Engineer: The target is a bacterial DUF6265 domain-containing protein: MIVLLSAVNACTESKIDNFSFLEGIWKVENKELYESWEKTDSVTLSGSGYKMVNGKKMIHEQLTLTFTDSSVIYAAQVMDQNEGKAIPFTLNSSEKDVISFENPKHDFPQKIQYNQVHADTLLVNVLGSDNKGFSLKLIRVHR

The starting nanobody, numbered sequentially along its chain: QVQLQESGGGLVQPGGSLRLSCAASGTSSVILYMGWYRQAPGKERELVASISIVDDTNYAESVEGRFTISRDNVKNTLYLQMNSLKPEDTAMYYCRDMWYGSWGQGTQVTVSS

Co-folded model of the target and the binder:
């Protein structure tokens, strides 16, 4: 991370560092489903959701986290499906117990939450109205 | 595109049972979260039950204990077992891929004496 003399850029880069744990490759427990993340510039983490079929990566969505002065935006774009639009979710910075990206105007999901339960384990909650939905347990893939 | 086709609706007496099926086909092979919705005359469409790729389930309070959702990942098929049916369960029932928003065409369930 480059620490800039500007207070605005330093605050933005400091926020992205709180998400550096997300970098790497994560596998849904007992499934050949993956989520990967990498820092692609000073204010962006870029990711993808994909499956492995016969040793080939088949990407089914593109993901970004974009860090601005006032917000963190999680965007999901489905590859070649359902009109292809990216759906944005805004970080609820008032939520202290879990990282929660929210879009209350969306049908489903309305919340996508990341909880790092161990260094190599994420619990991802995908929630709609009344906080009902599902959870995926992601295990970090080590080289 | 995922194509969803429901079947198994019909006319049944109160206290009876039905089993709905939803066959999923098409080019999409990843279906993370699926559900059954219903829409009664004059009402909004409501979620009845949902199930994830890892078998997390949710039920509307009005059907809990009476309905059971399940999926067969080999056949790519979603099921809804409906027991102890009541007249208020009368509705058009829809299958949905809830992550990407695709809908089936619906199957009518009518519970009448």
């Amino acid at each position: 991370m480059i620490v800039l003399l500007s207070a605005v850029n330093a605050c933005t880069e400091s926020k992205i560092d709180n998400f550096s744990f997300l970098e790497g490759i994560w596998k849904v427990e007992n499934k050949e489903l993956y989520e990967s993340w990498e820092k692609t510039d000073s204010v962006t983490l870029s990711g993808s959701g994909y499956k492995m079929v016969n040793g080939k990566k088949m990407i089914h969505e593109q993901l970004t986290l974009t860090f601005t002065d006032s917000s963190v935006i999680y965007a999901a774009q489905v590859m070649d499906q359902n009109e292809g639009k990216a759906i944005p979710f805004t970080l609820n910075s008032s939520e202290k117990d879990v990282i929660s990206f929210e879009n209350p105007k969306h049908d489903f999901p309305q919340k996508i939450q990341y909880n790092q339960v161990h260094a190599d384990t994420l619990l991802v909650n995908v929630l709609g109205s009344d906080n009902k939905g599902f959870s995926l347990k992601l295990i970090r893939v080590h080289r | 595109q995922v194509q969803l086709q429901e079947s198994g609706g019909g006319l049944v007496q109160p206290g009876g049972s039905l089993r709905l099926s939803c066959a999923a086909s098409g080019t999409s092979s990843v279906i993370l979260y699926m559900g059954w919705y219903r829409q009664a005359p004059g009402k909004e469409r409501e979620l009845v039950a949902s199930i994830s790729i890892v078998d997390d389930t949710n039920y509307a309070e009005s059907v809990e204990g009476r309905f059971t959702i399940s999926r067969d990942n080999v056949k790519n098929t979603l099921y809804l077992q409906m027991n102890s049916l009541k007249p208020e369960d009368t509705a058009m029932y829809y299958c949905r891929d809830m992550w990407y928003g695709s809908w089936g065409q619906g199957t009518q369930v009518t519970v009448s004496s």

Analyst: Every structure and binding effect here is predicted rather than measured.

Engineer: The first variant gives the binder glycine in place of Thr27, isoleucine in place of Val54 and tryptophan in place of Tyr100. Thr27 has no steady contact, Val54 rests on target Leu136, and Tyr100 hydrogen-bonds to target His60 and lies against Val78. Is this predicted to improve on the start?

Analyst: No, it is a large step backward. Trp100 keeps target Val78 but loses the hydrogen bond, and Ile54 only grazes Ser135. Binder Asp56 also loses its bond to the Ser135 backbone, so the bulkier side chains may unsettle the fit.

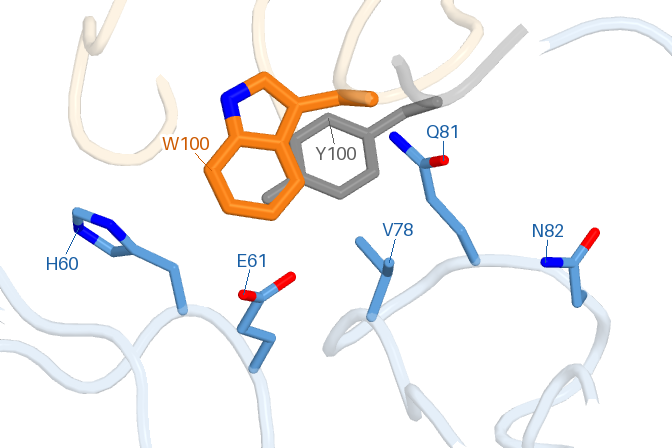
Tryptophan in place of Tyr100 near target His60 and Val78, with old side chains gray, new ones orange and target residues blue. Throughout, dashed lines are the polar contacts of just the one model drawn; a bond that most other predictions lack is treated as absent in the text.

Engineer: Next come valine in place of Ser28, isoleucine in place of Asn58 and proline in place of Ser102. Only Asn58 holds the target steadily, touching Lys132 and hydrogen-bonding to the Gly133 backbone. Which way does predicted binding move?

Analyst: Sharply downward, with no reliable bound arrangement. Isoleucine's side chain cannot hydrogen-bond, which may matter, though the other changes could also contribute.

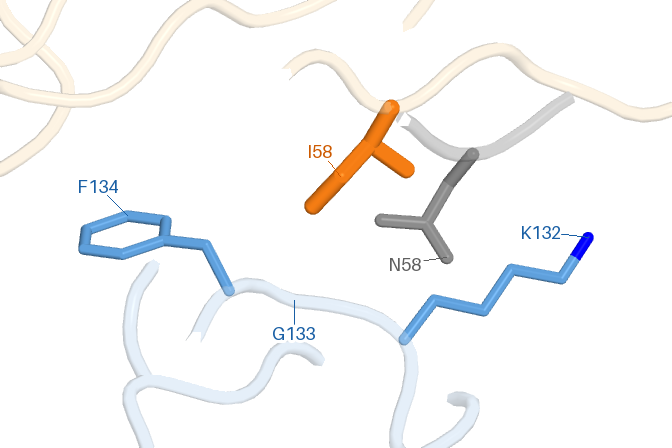
Isoleucine in place of Asn58 near target Lys132 and Gly133.

Engineer: Take isoleucine in place of Ser29, asparagine in place of Tyr33 and arginine in place of Tyr100. Ser29 brushes target Lys51, Tyr33 sits against Phe108, Gly133 and Phe134, and Tyr100 meets His60 and Val78. Is the prediction stronger, weaker or unchanged?

Analyst: Much weaker, and the model cannot place the binder with confidence. Removing Tyr33's ring from two target phenylalanines is a plausible cause, but it is not isolated.

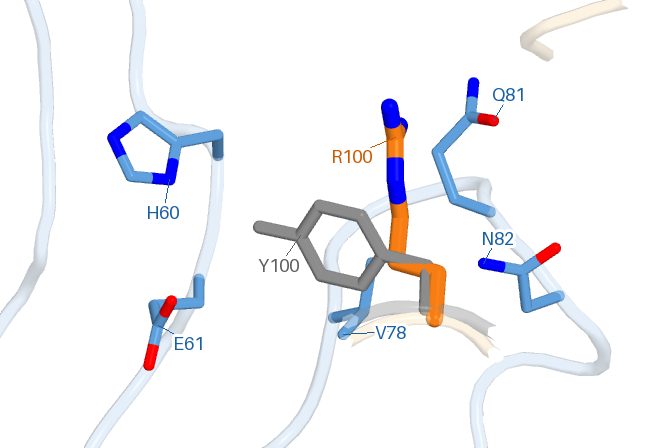
Arginine in place of Tyr100, laid onto the earlier pose near target His60 and Val78.

Engineer: How does predicted binding look with glutamine in place of Leu32 and asparagine in place of Ile53? Leu32 lightly touches target Leu33 and Phe134, and Ile53 grazes Lys31 and Leu136.

Analyst: Poor; it deteriorates greatly. Gln32 hydrogen-bonds to target Glu61, and the binder gains bonds to Asp80, but Asn53 makes only faint contacts and Tyr33 leaves target Gly133. Polar amides probably suit this greasy patch badly.

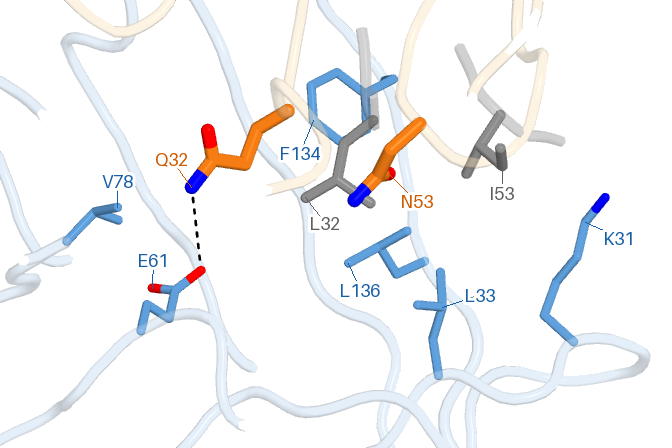
Glutamine in place of Leu32 and asparagine in place of Ile53 near target Leu33, Glu61 and Phe134.

Engineer: In CDR1, consider aspartate in place of Ser28 and proline in place of Val30. Ser28 has no lasting contact, while Val30 nestles against target Leu33, Lys51 and His60. True or false: predicted binding changes very little.

Analyst: False; it improves, making this the best design so far. Asp28's backbone hydrogen-bonds to target Lys51, Pro30 keeps Leu33 and His60, and binder Thr27 gains a bond to Asp80. Proline may stiffen the loop in a useful shape, although the two changes cannot be separated.

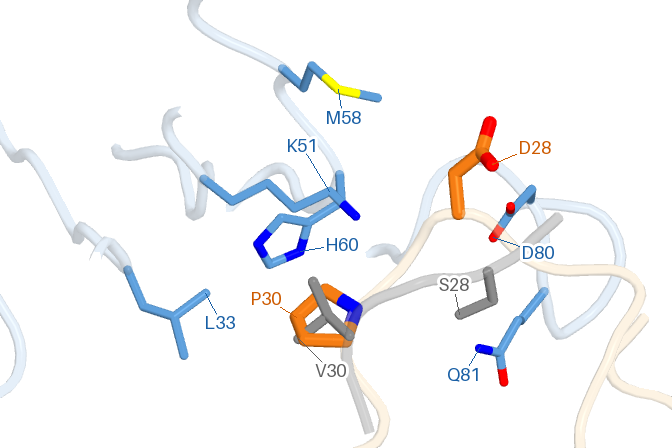
Aspartate in place of Ser28 and proline in place of Val30 near target Leu33, Lys51 and His60.

Engineer: Building on that, CDR3 takes isoleucine in place of Met98 and methionine in place of Trp99. Met98 now only skims target Phe108, and Trp99 covers Pro109, Val126 and Phe134. Is tighter binding predicted?

Analyst: Yes, and both changes carry forward. Ile98 settles against target Phe108, Met99 adds Phe108 to tryptophan's partners, and binder Leu32 closes onto Phe134. Branched and flexible nonpolar side chains seem to fit this hydrophobic surface more snugly.

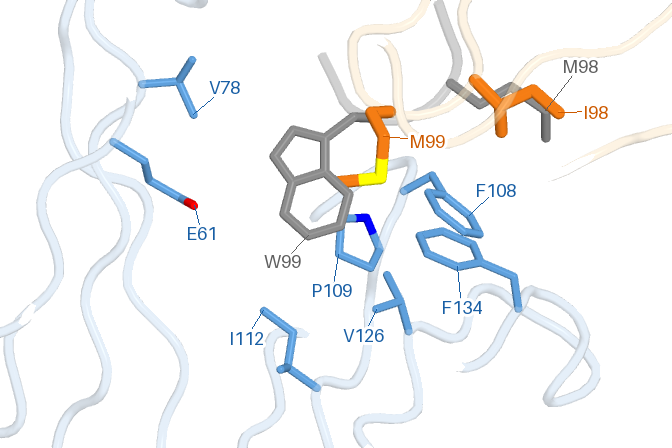
Isoleucine in place of Met98 and methionine in place of Trp99 near target Phe108, Pro109, Val126 and Phe134.

Engineer: Now alanine in place of Pro30, valine in place of Leu32 and serine in place of Asp56. Pro30 touches target Leu33 and His60, Leu32 touches Phe134, and Asp56 bonds to the Ser135 backbone. Is an improvement on the best design so far expected?

Analyst: No, a step backward. Val32 keeps target Phe134, but Ala30 hardly reaches Leu33 and Ser56 loses the hydrogen bond. The smaller side chains probably fall short of their partners.

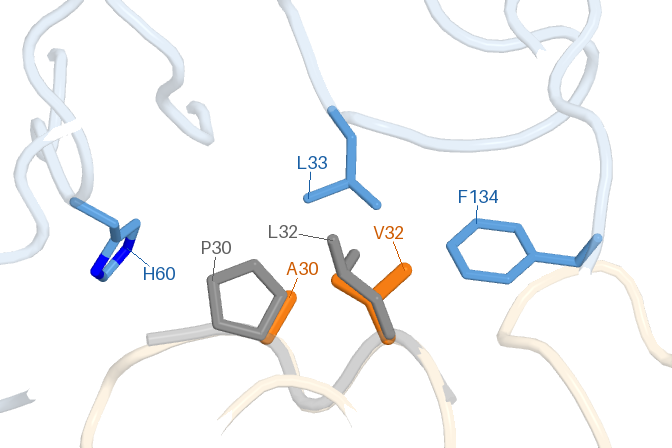
Alanine in place of Pro30 and valine in place of Leu32 near target Leu33, His60 and Phe134.

Engineer: Where does predicted binding go with leucine in place of Pro30, glutamate in place of Asp56 and phenylalanine in place of Ile98? The old residues contact target Leu33 and His60, the Ser135 backbone, and Phe108, respectively.

Analyst: Steeply downward, and no trustworthy complex emerges. All three replacements are larger, so crowding is possible, but there are no contacts to confirm it.

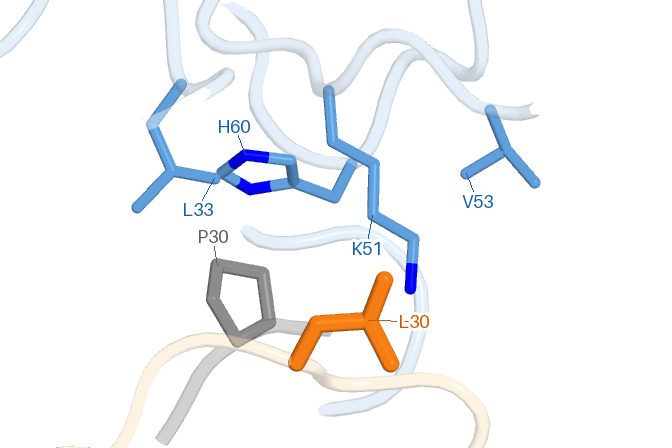
Leucine in place of Pro30, laid onto the earlier pose near target Leu33, Lys51 and His60.

Engineer: Another variant has arginine in place of Thr27, methionine in place of Leu32 and phenylalanine in place of Ser52. Thr27 hydrogen-bonds to target Asp80 and Gln81, and the other two lean on Phe134. Is it a stronger, weaker or equal binder in the model?

Analyst: Far weaker. Arg27 loses those bonds. Met32 and Phe52 keep target Phe134, and Phe52 adds Gly133, but binder Tyr33 loses Gly133 and Val54 loses Lys31 and Leu136. The new ring may displace its neighbors, and fresh bonds from binder Ser29 do not compensate.

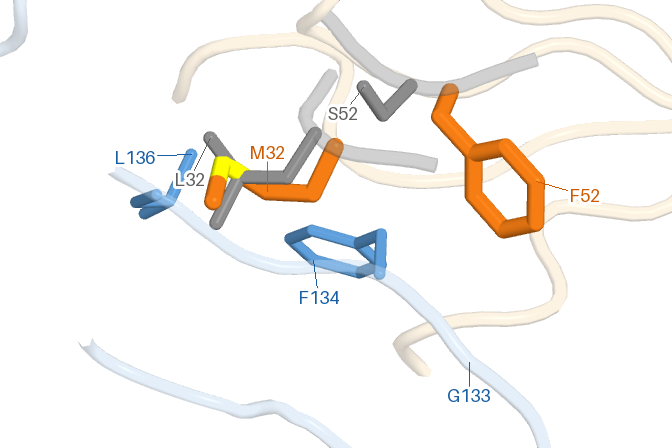
Methionine in place of Leu32 and phenylalanine in place of Ser52 near target Gly133 and Phe134.

Engineer: What is the predicted outlook for tyrosine in place of Ser52 and phenylalanine in place of Ile53? Ser52 touches target Phe134, while Ile53 touches Leu33 and bonds through its backbone to Lys31.

Analyst: Very poor. Both rings find contacts, with Tyr52 reaching target Phe108, Gly133 and Phe134, but binder Tyr33 loses the last two. Again, a ring at 52 seems to compete with Tyr33. The backbone bond also disappears, and binder Asp28 approaches the like-charged target Asp80.

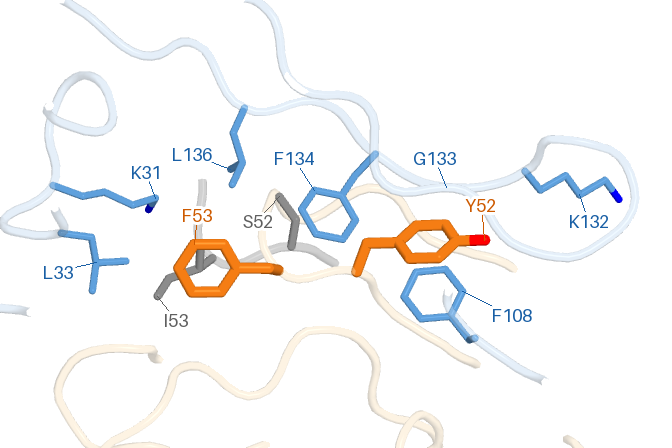
Tyrosine in place of Ser52 and phenylalanine in place of Ile53 near target Leu33, Phe108 and Phe134.

Engineer: Consider glutamine in place of Ile98, which rests on target Phe108, and asparagine in place of Tyr100, now against Val78 and Gln81. True or false: predicted binding hardly moves.

Analyst: False; it deteriorates. Gln98 just brushes target Phe108, and Asn100 has no stable partner. The amides likely give up useful nonpolar contact.

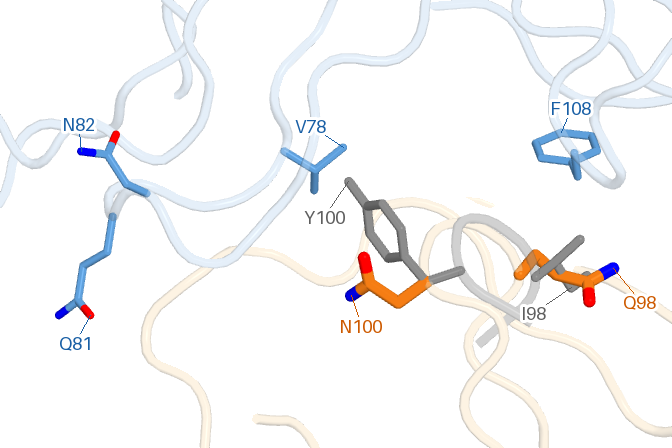
Glutamine in place of Ile98 and asparagine in place of Tyr100 near target Phe108 and Val78.

Engineer: With lysine in place of Pro30 and tyrosine in place of Ile98, is binding expected to tighten? Pro30 sits on target Leu33 and His60, and Ile98 on Phe108.

Analyst: No, it is much weaker, with no dependable placement. Lysine could be repelled by target Lys51, or tyrosine could be too bulky, but both remain guesses.

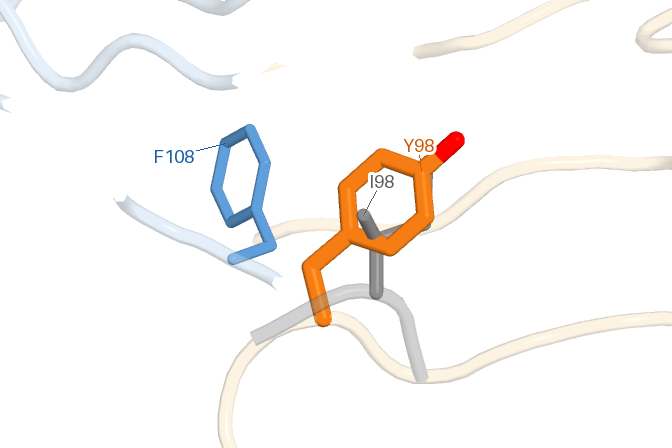
Tyrosine in place of Ile98, laid onto the earlier pose near target Phe108.

Engineer: Does the model rate leucine in place of Asp56 and glutamine in place of Tyr100 an improvement? Asp56 bonds to the target's Ser135 backbone, and Tyr100 contacts Val78 and Gln81.

Analyst: No, a major setback. Leu56 only grazes target Ser135, and Gln100 keeps Gln81 but loses Val78. The missing hydrogen bond and nonpolar contact probably both count.

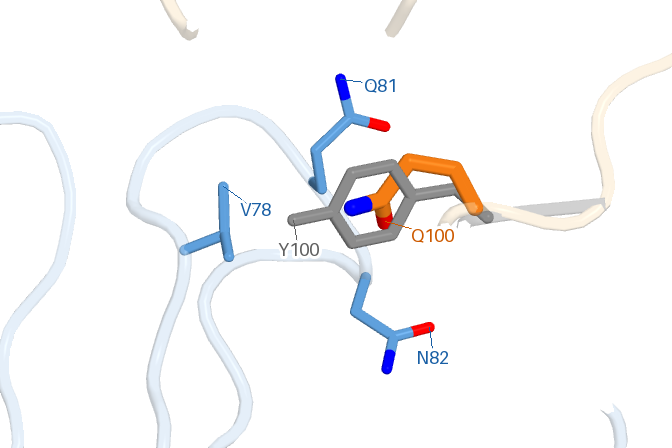
Glutamine in place of Tyr100 near target Val78 and Gln81.

Engineer: Which direction is predicted for arginine in place of Pro30 and phenylalanine in place of Val54? Pro30 meets target Leu33 and His60, and Val54 meets Lys31 and Leu136.

Analyst: Far downward, and the binder's position becomes uncertain. Every variant with a long side chain at 30 fares this way, suggesting limited room, though each carries other changes.

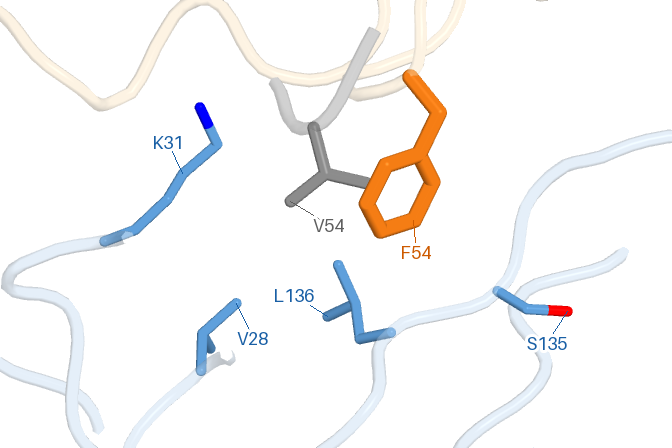
Phenylalanine in place of Val54 near target Lys31 and Leu136.

Engineer: Take leucine in place of Ser29, glycine in place of Asp55 and arginine in place of Tyr100. Ser29 touches target His60 and bonds to Asp80, Asp55 has no steady partner, and Tyr100 lies on Val78 and Gln81. Is the forecast stronger, weaker or unchanged?

Analyst: Stronger, so all three are kept. Leu29 spreads across target Met58, His60 and Met79, Arg100 retains Val78 and hydrogen-bonds to the Met79 backbone, and Gly55 makes no lasting contact. The added nonpolar contact and new bond plausibly outweigh a few contacts lost elsewhere. Arg100 also appears in the much weaker variant lacking Tyr33, so its value may depend on context.

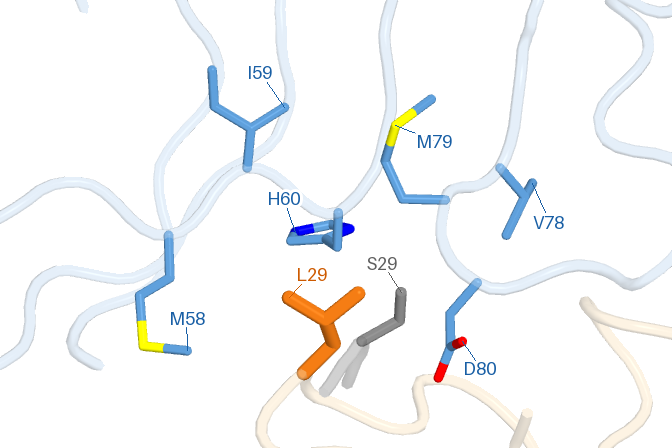
Leucine in place of Ser29 near target Met58, His60 and Met79.

Engineer: Which design is best overall?

Analyst: That last variant, predicted to bind far better than the start, with a confidently modelled interface: QVQLQESGGGLVQPGGSLRLSCAASGTDLPILYMGWYRQAPGKERELVASISIVGDTNYAESVEGRFTISRDNVKNTLYLQMNSLKPEDTAMYYCRDIMRGSWGQGTQVTVSS

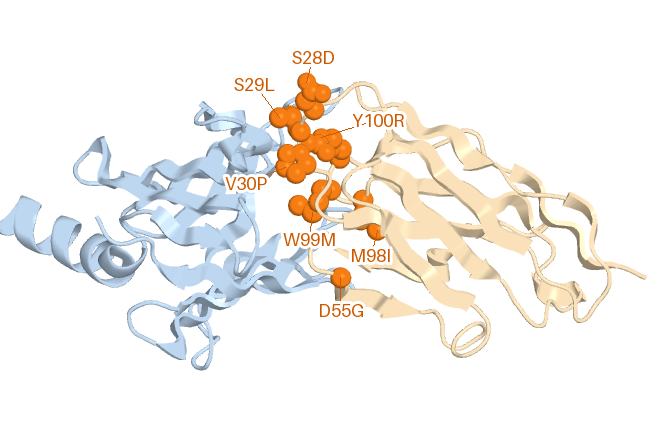
The final complex, with the target pale blue, the binder pale orange and side chains that differ from the start as orange spheres.

Engineer: What does this target want from a binder?

Analyst: The predictions favor nonpolar cover for target Phe108, Val126 and Phe134, shared among binder Tyr33, Ile98 and Met99, with a small residue at 52. They favor Leu29 and compact Pro30 around target His60, and modest hydrophobic side chains at binder 32, 53 and 54. Position 100 seems to need reach to target Val78, ideally with a hydrogen bond.

The polar anchors are binder Thr27 to target Asp80, Asp28's backbone to Lys51, Asp56 and Asn58 to the Ser135 and Gly133 backbones, and Arg96's salt bridge to Asp107. The predictions disfavor long side chains at 30, rings at 52 or 98, amides at the hydrophobic positions, and replacing Asp56. Since every variant combines changes, these single-position preferences remain inferences.